Researcher: The target is mitochondrial Cx9C motif-containing protein 4 from Sporidiobolaceae: MPVSSDPPCHPEACAIQTCLMNKGYQEERCVAHILKLYECCATLYQQRGDGAEGGPSCPNPTVLRRKLEQMKGAAGKQ

The starting antibody Fv, numbered sequentially along each chain, is: VH: QVQLQQSGAELVKPGASVKLSCKASGYIFVIYGIYWVKQRPGQGLEWIGEINPLYSKANFNEKFKSKATLTVDKSSSTAYMQLSSLTSEDSAVYYCTRPGSHGYWGQGTLVTVSA VL: DIQMTQSPASLSVSVGETVTITCRASENIDDYLAWYQQKQGKSPQLLVYAASKLEDGVPSRFSGSGSGTQYSLKINSLQSEDFGSYYCQHAVGGTMTFGGGTKLEIK

Predicted complex (target, then binder):
């Protein structure tokens, strides 16, 4: 389970970095991987509370929430 | 907003070492490689190396493999480059950069190697 | 390792002229090519990424084109603020390569 990884969500972070490195750091080509990381981090905070340490791979809950809203807002407007 | 803030100018003697820093903010530090670039006065841009912050693993231009050491501190979102055995050929501006669709660059750090 | 051959090395041109700078890669780089402008004493600034996509805030007189191994940056109706140095860049797979640069000077 990605949230049980050490550090948490490490496989998702690896997948993003691989994608970005191979796509010239063009985020738009890696959106699916970025979303999977954010979903993993959201699950982590849902299970452990917003005060939990997210480790090196996760933004803090406030930043995470904002990033998820931005991604949903762009998709939901269509 | 993404920002790469580099440490200040260095005046150092031949044979010494110097450690430059590049503090990143505004993004998840570990998912983007940090690249280091050298530019001598009046010269072009020359890639030194890249560090993968997730694994703390570096990849170098062969020319700089014995000159530069790259490290990161994940907790402070800071990348470091140490330059060793300095000579006058190492006098340059050194940039950190995160390439890609927005191409973020630090402001550069001037290193002057003078007897 | 990918080599980037940029030409010309320098140009002396007048305001209002059209300039084309070229960059040739030693192998197909699949449009993973960026163009940077560098003014004296400043960090490089992105103009174009993915060969042809204009960065936000960059004037439309700049355009990138090309594919495979051949790429170009075109500056239509050159302005006085466009003088400086230009570099193509490729950064994929953990490496980074720059063209040799083009110094654009006022005639």
């Amino acid at each position: 389970m990605p949230v049980s990884s050490d550090p948490p969500c490490h496989p998702e972070a690896c997948a993003i970095q691989t994608c970005l490195m191979n796509k010239g750091y063009q985020e738009e080509r890696c959106v699916a991987h970025i979303l999977k990381l954010y979903e993993c981090c959201a699950t982590l905070y849902q299970q452990r509370g917003d005060g939990a340490e997210g480790g090196p791979s996760c933004p803090n809950p406030t930043v995470l929430r904002r990033k998820l809203e931005q991604m949903k807002g762009a998709a939901g407007k269509q | 907003q993404v920002q790469l803030q580099q440490s200040g100018a260095e005046l150092v003697k031949p044979g010494a070492s110097v450690k430059l820093s590049c503090k990143a903010s505004g993004y998840i530090f570990v998912i983007y490689g940090i690249y280091w670039v050298k530019q001598r006065p009046g010269q072009g841009l020359e890639w030194i190396g890249e560090i993968n912050p997730l694994y703390s693993k570096a990849n170098f231009n062969e020319k700089f493999k014995s000159k530069a050491t790259l490290t990161v501190d994940k907790s402070s979102s800071t990348a470091y480059m140490q330059l060793s055995s300095l000579t006058s050929e190492d006098s340059a501006v050194y940039y950190c950069t995160r390439p890609g669709s927005h191409g973020y660059w630090g402001q550069g750090t001037l290193v002057t190697v003078s007897a | 390792d990918i080599q980037m051959t940029q030409s010309p090395a320098s140009l002396s041109v007048s305001v209002g002229e059209t300039v084309t700078i070229t960059c040739r890669a030693s192998e197909n780089i699949d449009d993973y090519l960026a163009w940077y402008q560098q003014k004296q004493g400043k960090s490089p600034q992105l103009l174009v990424y993915a060969a042809s996509k204009l960065e936000d805030g960059v004037p439309s007189r700049f355009s990138g084109s090309g594919s495979g191994t051949q790429y170009s940056l075109k500056i239509n109706s050159l302005q006085s603020e466009d003088f400086g140095s230009y570099y193509c860049q490729h950064a994929v797979g953990g490496t980074m390569t720059f063209g040799g640069g083009t110094k654009l000077e006022i005639k």

Modeller: All structures and outcomes here are computed predictions, with no binding measurements behind them.

Researcher: VL valine 92, which rests against target Asn22, goes to leucine. Is that an improvement or a regression?

Modeller: A predicted improvement, so this candidate becomes the reference for the next comparison. Leu92 only grazes target Met21, Asn22 and Gly24, so the contacts don't explain the gain.

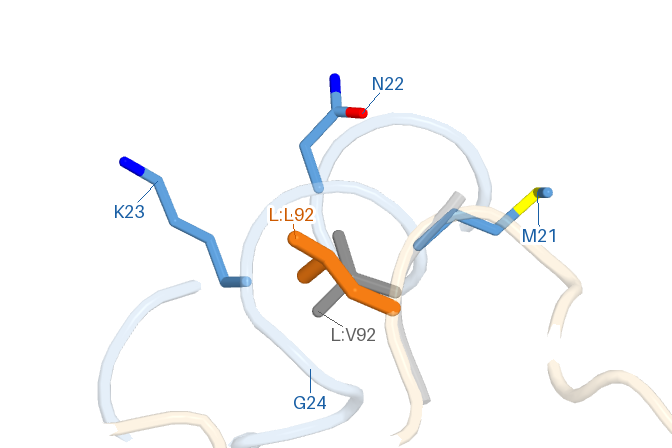
VL valine 92 (gray) to leucine (orange), with target Met21, Asn22 and Gly24 in blue. Dashes in these pictures mark polar contacts in a single prediction; only those that persist from model to model count as bonds in the text.

Researcher: What do VH isoleucine 31 to asparagine, VH tyrosine 55 to glutamate and VL alanine 91 to valine do together? Ile31 contacts target Ala13 and Ile16, Tyr55 meets target Cys14, and Ala91 brushes target Gly24.

Modeller: They strengthen predicted binding, and all three enter the reference. Asn31 hydrogen-bonds through its backbone to target Gln17, Glu55 only skims target Cys14, and Val91 reaches target Tyr25. The new bond or the packing against that ring may help, but their effects aren't separated.

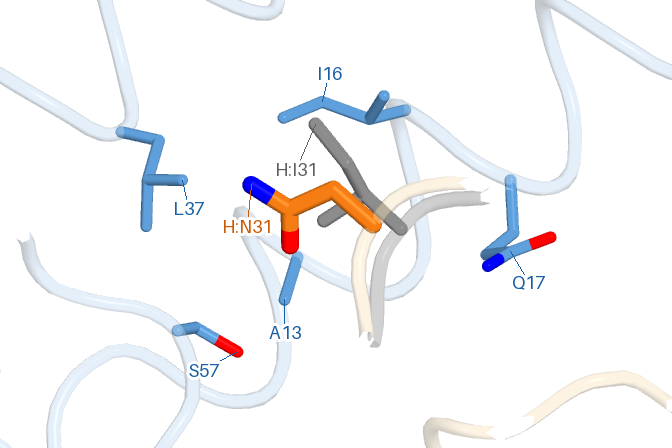
VH isoleucine 31 to asparagine, near target Ala13, Ile16 and Gln17.

Researcher: Estimate the effect of VH leucine 54 to glycine, proline 99 to serine and glycine 100 to asparagine. Leu54 covers target His10, Ala13 and Cys14, Pro99 leans on target Tyr25, and Gly100 grazes target Gly24 and Tyr25.

Modeller: They likely impair binding severely, and the reference stays. The candidate can't be placed reliably on the target. Losing two nonpolar contacts is one possible cause.

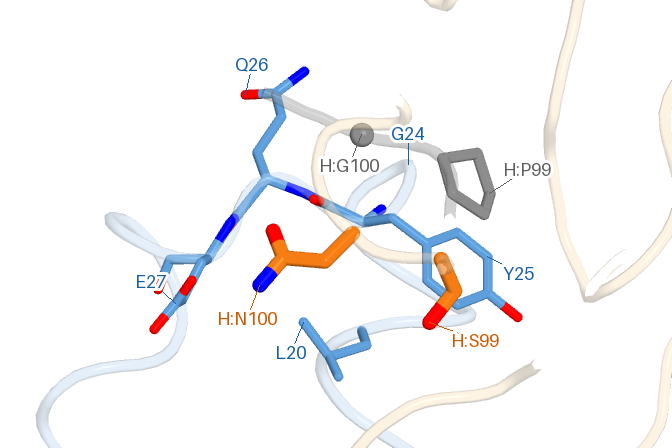
VH proline 99 to serine and glycine 100 to asparagine, overlaid on the reference pose near target Gly24 and Tyr25.

Researcher: Good or bad for binding: VL lysine 53 to arginine? The lysine lightly touches target Gln26 and Glu28.

Modeller: Neither, as modelled, so lysine stays. Arginine forms a salt bridge with target Glu28, perhaps offset by the cost of taking both charges out of water.

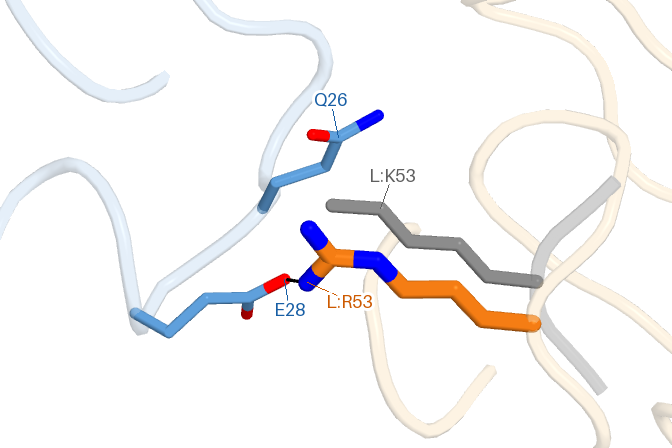
VL lysine 53 to arginine, beside target Gln26 and Glu28.

Researcher: Is VH asparagine 31 to isoleucine, with VH isoleucine 34 to methionine, an improvement or a regression? Asn31 has its backbone bond to target Gln17, while Ile34 makes no lasting target contact.

Modeller: A predicted regression, and neither is kept. Ile31 returns to target Ala13 and Ile16, while VH Val30 loses its packing against target Ser57. Asparagine may seat CDR-H1 better, though Met34, still without steady contact, could act indirectly.

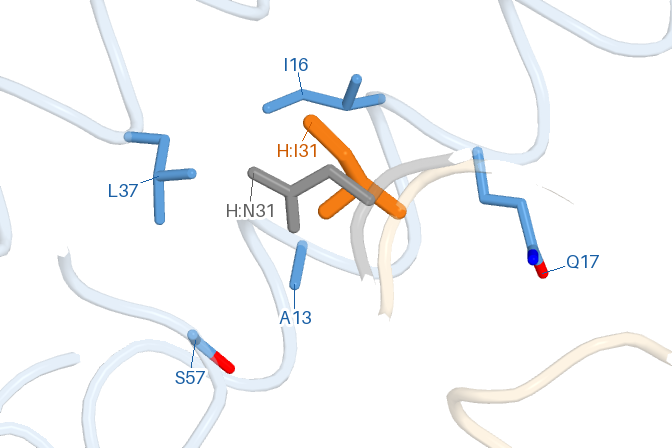
VH asparagine 31 to isoleucine, with target Ala13, Ile16 and Ser57.

Researcher: What does VL tyrosine 49 to phenylalanine do? This framework residue skims target Gln26 and Glu28.

Modeller: Nothing notable; predicted binding holds steady and tyrosine remains. Phe49 still brushes target Glu28, and despite a few new contacts elsewhere, removing the hydroxyl seems to matter little in this reference.

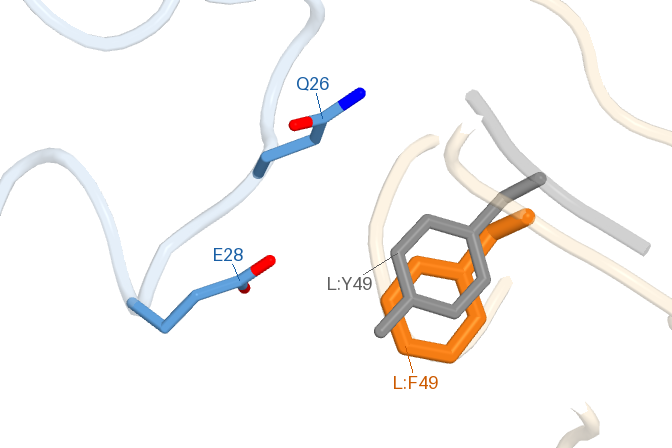
VL tyrosine 49 to phenylalanine, near target Gln26 and Glu28.

Researcher: VL Gly94 just reaches target Met21. Does glycine 94 to asparagine improve, impair or maintain binding?

Modeller: It likely maintains binding, leaving the reference unchanged. Asn94 lies against target Met21, but a polar amide probably gains little from a greasy neighbour.

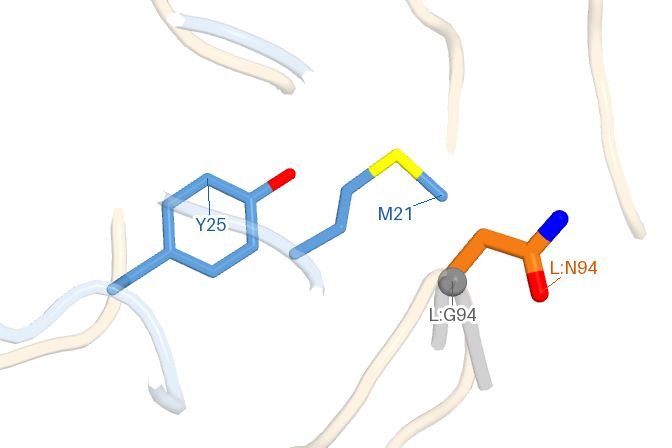
VL glycine 94 to asparagine, with target Met21 and Tyr25.

Researcher: Good or bad: VL glycine 93 to leucine? The glycine shares a backbone-to-backbone hydrogen bond with target Met21.

Modeller: Neither in the prediction, so glycine stays. The bond survives, and Leu93 gains packing against target Asn22 as VL Leu92 loses it, which looks like an even trade.

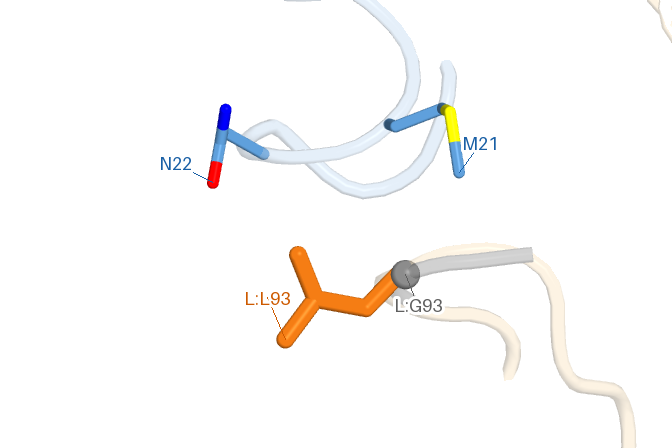
VL glycine 93 to leucine, beside target Met21 and Asn22.

Researcher: Take VH leucine 54 to arginine with VH serine 101 to isoleucine. Leu54 sits on the target helix at His10, Ala13 and Cys14. Ser101 hydrogen-bonds to target Glu28 and the backbone of target Tyr25 and Glu27. Improvement or regression?

Modeller: A large predicted regression, with no dependable binding pose, so both are dropped. A charge may suit that helical patch poorly, and isoleucine lacks serine's hydrogen-bonding hydroxyl. Either could be responsible.

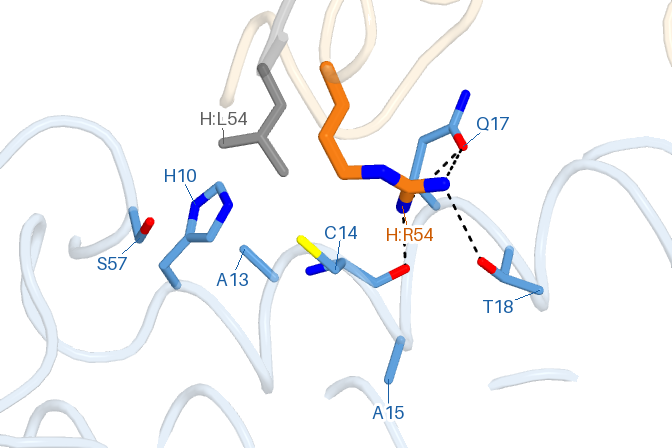
VH leucine 54 to arginine, near target His10, Ala13 and Cys14.

Researcher: What does VH asparagine 31 to isoleucine do alongside VL leucine 92 to glycine? They currently contact target Gln17 and Asn22, respectively.

Modeller: The pair greatly weakens predicted binding and isn't kept. Ile31 again meets target Ala13 and Ile16, while Gly92 merely brushes target Met21. The drop exceeds that of the earlier candidate restoring Ile31, suggesting that VL position 92 needs a side chain.

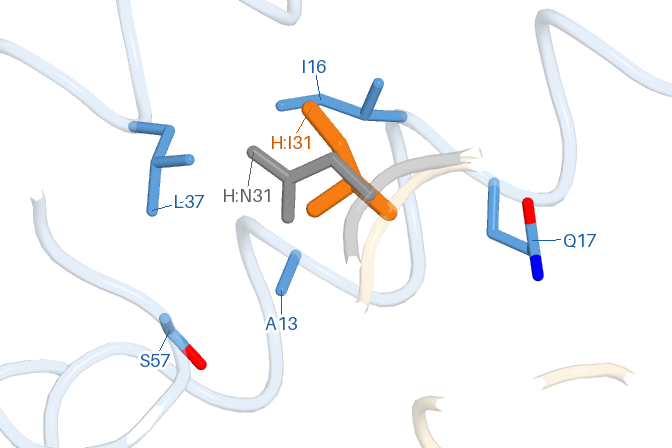
VH asparagine 31 to isoleucine, beside target Ala13, Ile16 and Gln17.

Researcher: Estimate the effect of VH tyrosine 35 to phenylalanine with VH serine 101 to aspartate. Tyr35 touches and hydrogen-bonds to target Tyr25, and Ser101 bonds to target Tyr25, Glu27 and Glu28.

Modeller: They likely improve binding greatly, and this becomes the reference. Phe35 keeps the packing against target Tyr25. Asp101 lies along target Gln26, Glu27 and Glu28, hydrogen-bonding to both glutamates' backbones. Backbone amides suit a carboxylate, which may outweigh the nearby like charges, but neither mutation is tested alone.

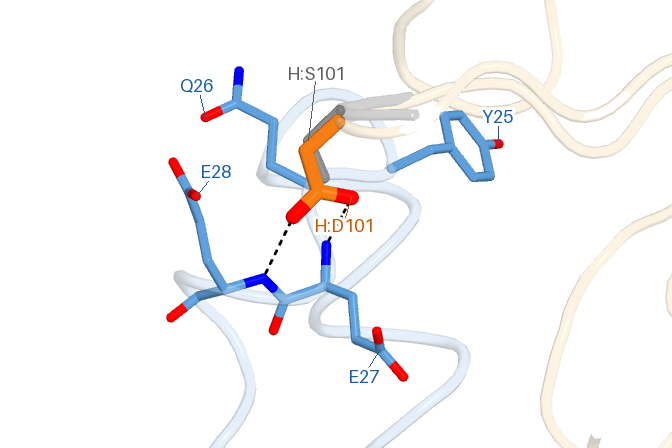
VH serine 101 to aspartate, with target Gln26, Glu27 and Glu28.

Researcher: Good or bad: VH proline 99 to tryptophan with VL leucine 92 to tyrosine? The proline rests on target Tyr25, the leucine on target Asn22.

Modeller: Very bad for predicted binding, so the reference holds. Tyr92 keeps the same partner and Trp99 spreads across target Gln17, Leu20, Met21 and Tyr25, but VH Asp101 loses both bonds to the target backbone. The added bulk may displace CDR-H3.

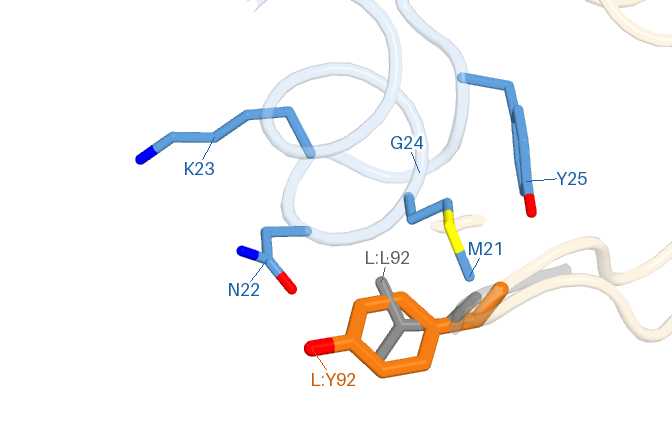
VL leucine 92 to tyrosine, near target Met21, Asn22 and Tyr25.

Researcher: At that same contact with target Asn22, is VL leucine 92 to lysine an improvement or a regression?

Modeller: Neither; it is predicted to perform on par, and leucine stays. Lys92 preserves the contact, its long hydrocarbon stem probably standing in for leucine.

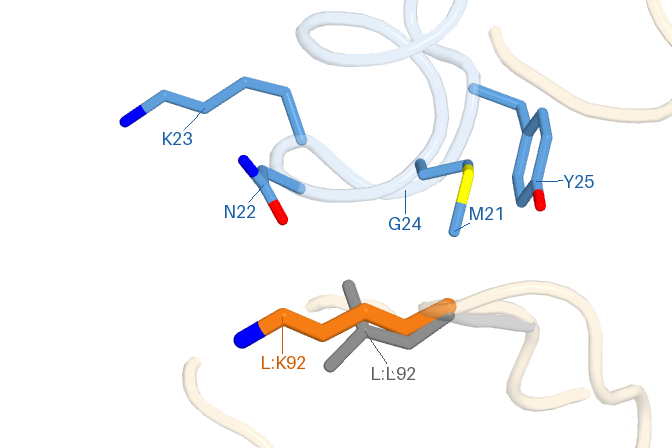
VL leucine 92 to lysine, beside target Asn22 and Lys23.

Researcher: What do VH valine 30 to tyrosine, VH aspartate 101 to histidine and VL alanine 50 to serine do? Val30 contacts target Pro56 and Ser57, with a backbone bond to target Gln17. Asp101 holds the backbone of target Glu27 and Glu28, and Ala50 grazes target Gln26.

Modeller: They weaken modelled binding, and none is kept. Tyr30 reaches target Pro7 but loses its backbone bond. His101 bonds to target Glu28 without holding the backbone, and Ser50 bonds to target Gln26. The lost bonds may be worth more than the new ones.

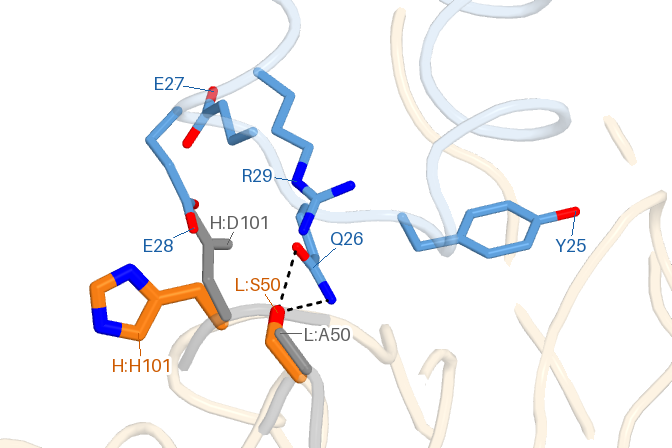
VH aspartate 101 to histidine and VL alanine 50 to serine, with target Gln26, Glu27 and Glu28.

Researcher: Do VH asparagine 52 to tyrosine, leucine 54 to isoleucine and glycine 100 to asparagine improve, impair or maintain binding? Asn52 hydrogen-bonds to target Gln17, Leu54 covers target His10, Ala13, Cys14 and Gln17, and Gly100 skims target Gly24 through Gln26.

Modeller: They likely impair it, so the reference stands. Tyr52 touches target Gln17 without the bond, Ile54 retains only target His10 and Ala13, and Asn100 makes just glancing contacts. A looser fit of CDR-H2 on the helix could explain it.

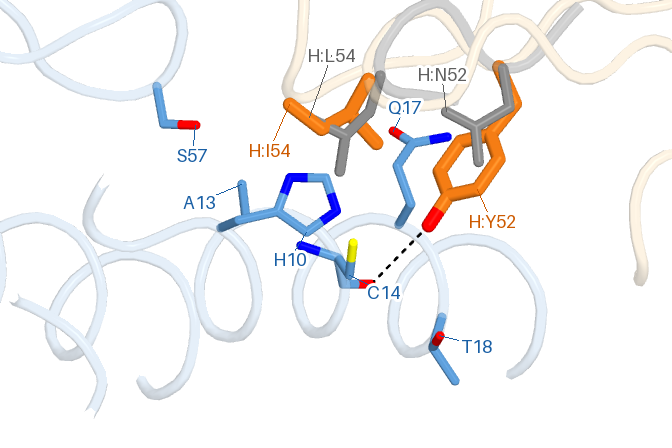
VH asparagine 52 to tyrosine and leucine 54 to isoleucine, near target His10, Ala13, Cys14 and Gln17.

Researcher: Good or bad: VH isoleucine 28 to threonine, tyrosine 32 to asparagine and arginine 98 to tyrosine? Ile28 meets target Ser57 and Pro59. Tyr32 touches target Leu20 and hydrogen-bonds to target Glu27, with which Arg98 forms a salt bridge.

Modeller: Very bad in the prediction, and all are discarded. Thr28 and Tyr98 make no stable target contact, and Asn32 keeps only target Leu20. Removing two partners of target Glu27 plausibly contributes, as may the lost packing.

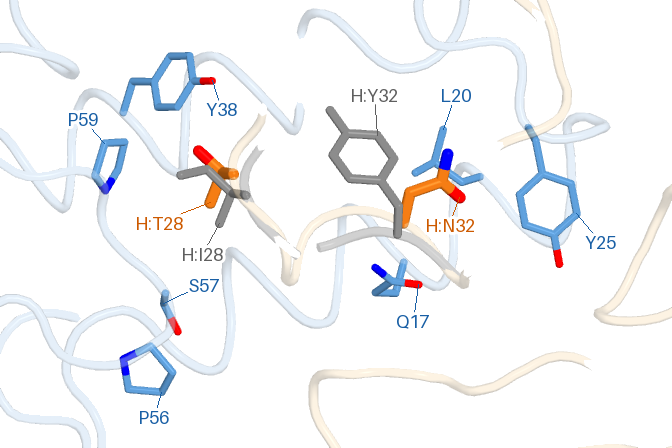
VH isoleucine 28 to threonine and tyrosine 32 to asparagine, with target Leu20, Ser57 and Pro59.

Researcher: Which design is best overall?

Modeller: The one carrying VH Asn31, Phe35, Glu55 and Asp101 with VL Val91 and Leu92. It has a confidently modelled interface and is predicted to bind far better than the start: VH: QVQLQQSGAELVKPGASVKLSCKASGYIFVNYGIFWVKQRPGQGLEWIGEINPLESKANFNEKFKSKATLTVDKSSSTAYMQLSSLTSEDSAVYYCTRPGDHGYWGQGTLVTVSA VL: DIQMTQSPASLSVSVGETVTITCRASENIDDYLAWYQQKQGKSPQLLVYAASKLEDGVPSRFSGSGSGTQYSLKINSLQSEDFGSYYCQHVLGGTMTFGGGTKLEIK

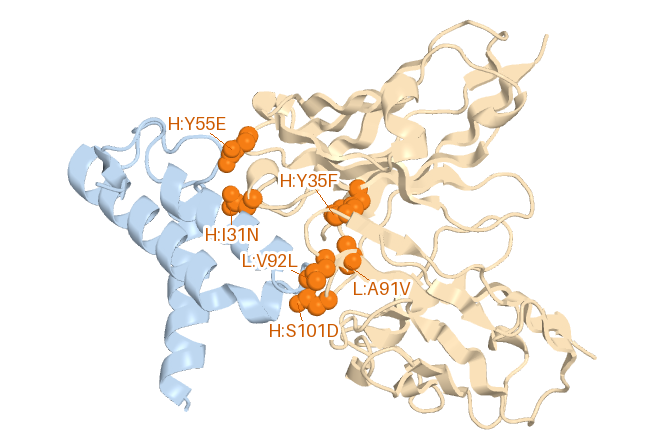
The whole complex, with the target pale blue, the binder pale orange and side chains that differ from the start as orange spheres.

Researcher: What does this target want from a binder?

Modeller: Along the target helix from His10 to Gln17, the predictions favor nonpolar VH Leu54, with hydrogen bonds from VH Asn52 and the backbones of VH Val30 and Asn31. VH Ile28 and Val30 cover the target loop from Pro56 to Pro59. Around target Tyr25, they favor nonpolar VH Phe35, VH Pro99 and VL Val91, and beside target Asn22, leucine or lysine at VL position 92. At target Glu27, they favor VH Arg98's positive charge and VH Tyr32's hydroxyl, with a small hydrogen-bond acceptor at VH position 101 engaging the target backbone.

They argue against stripping the side chain from VH position 54 or VL position 92, putting a charge at VH position 54, adding bulk at VH positions 99 to 101, or removing the partners of target Glu27. Those warnings are inferences, since each comes from mutations made together.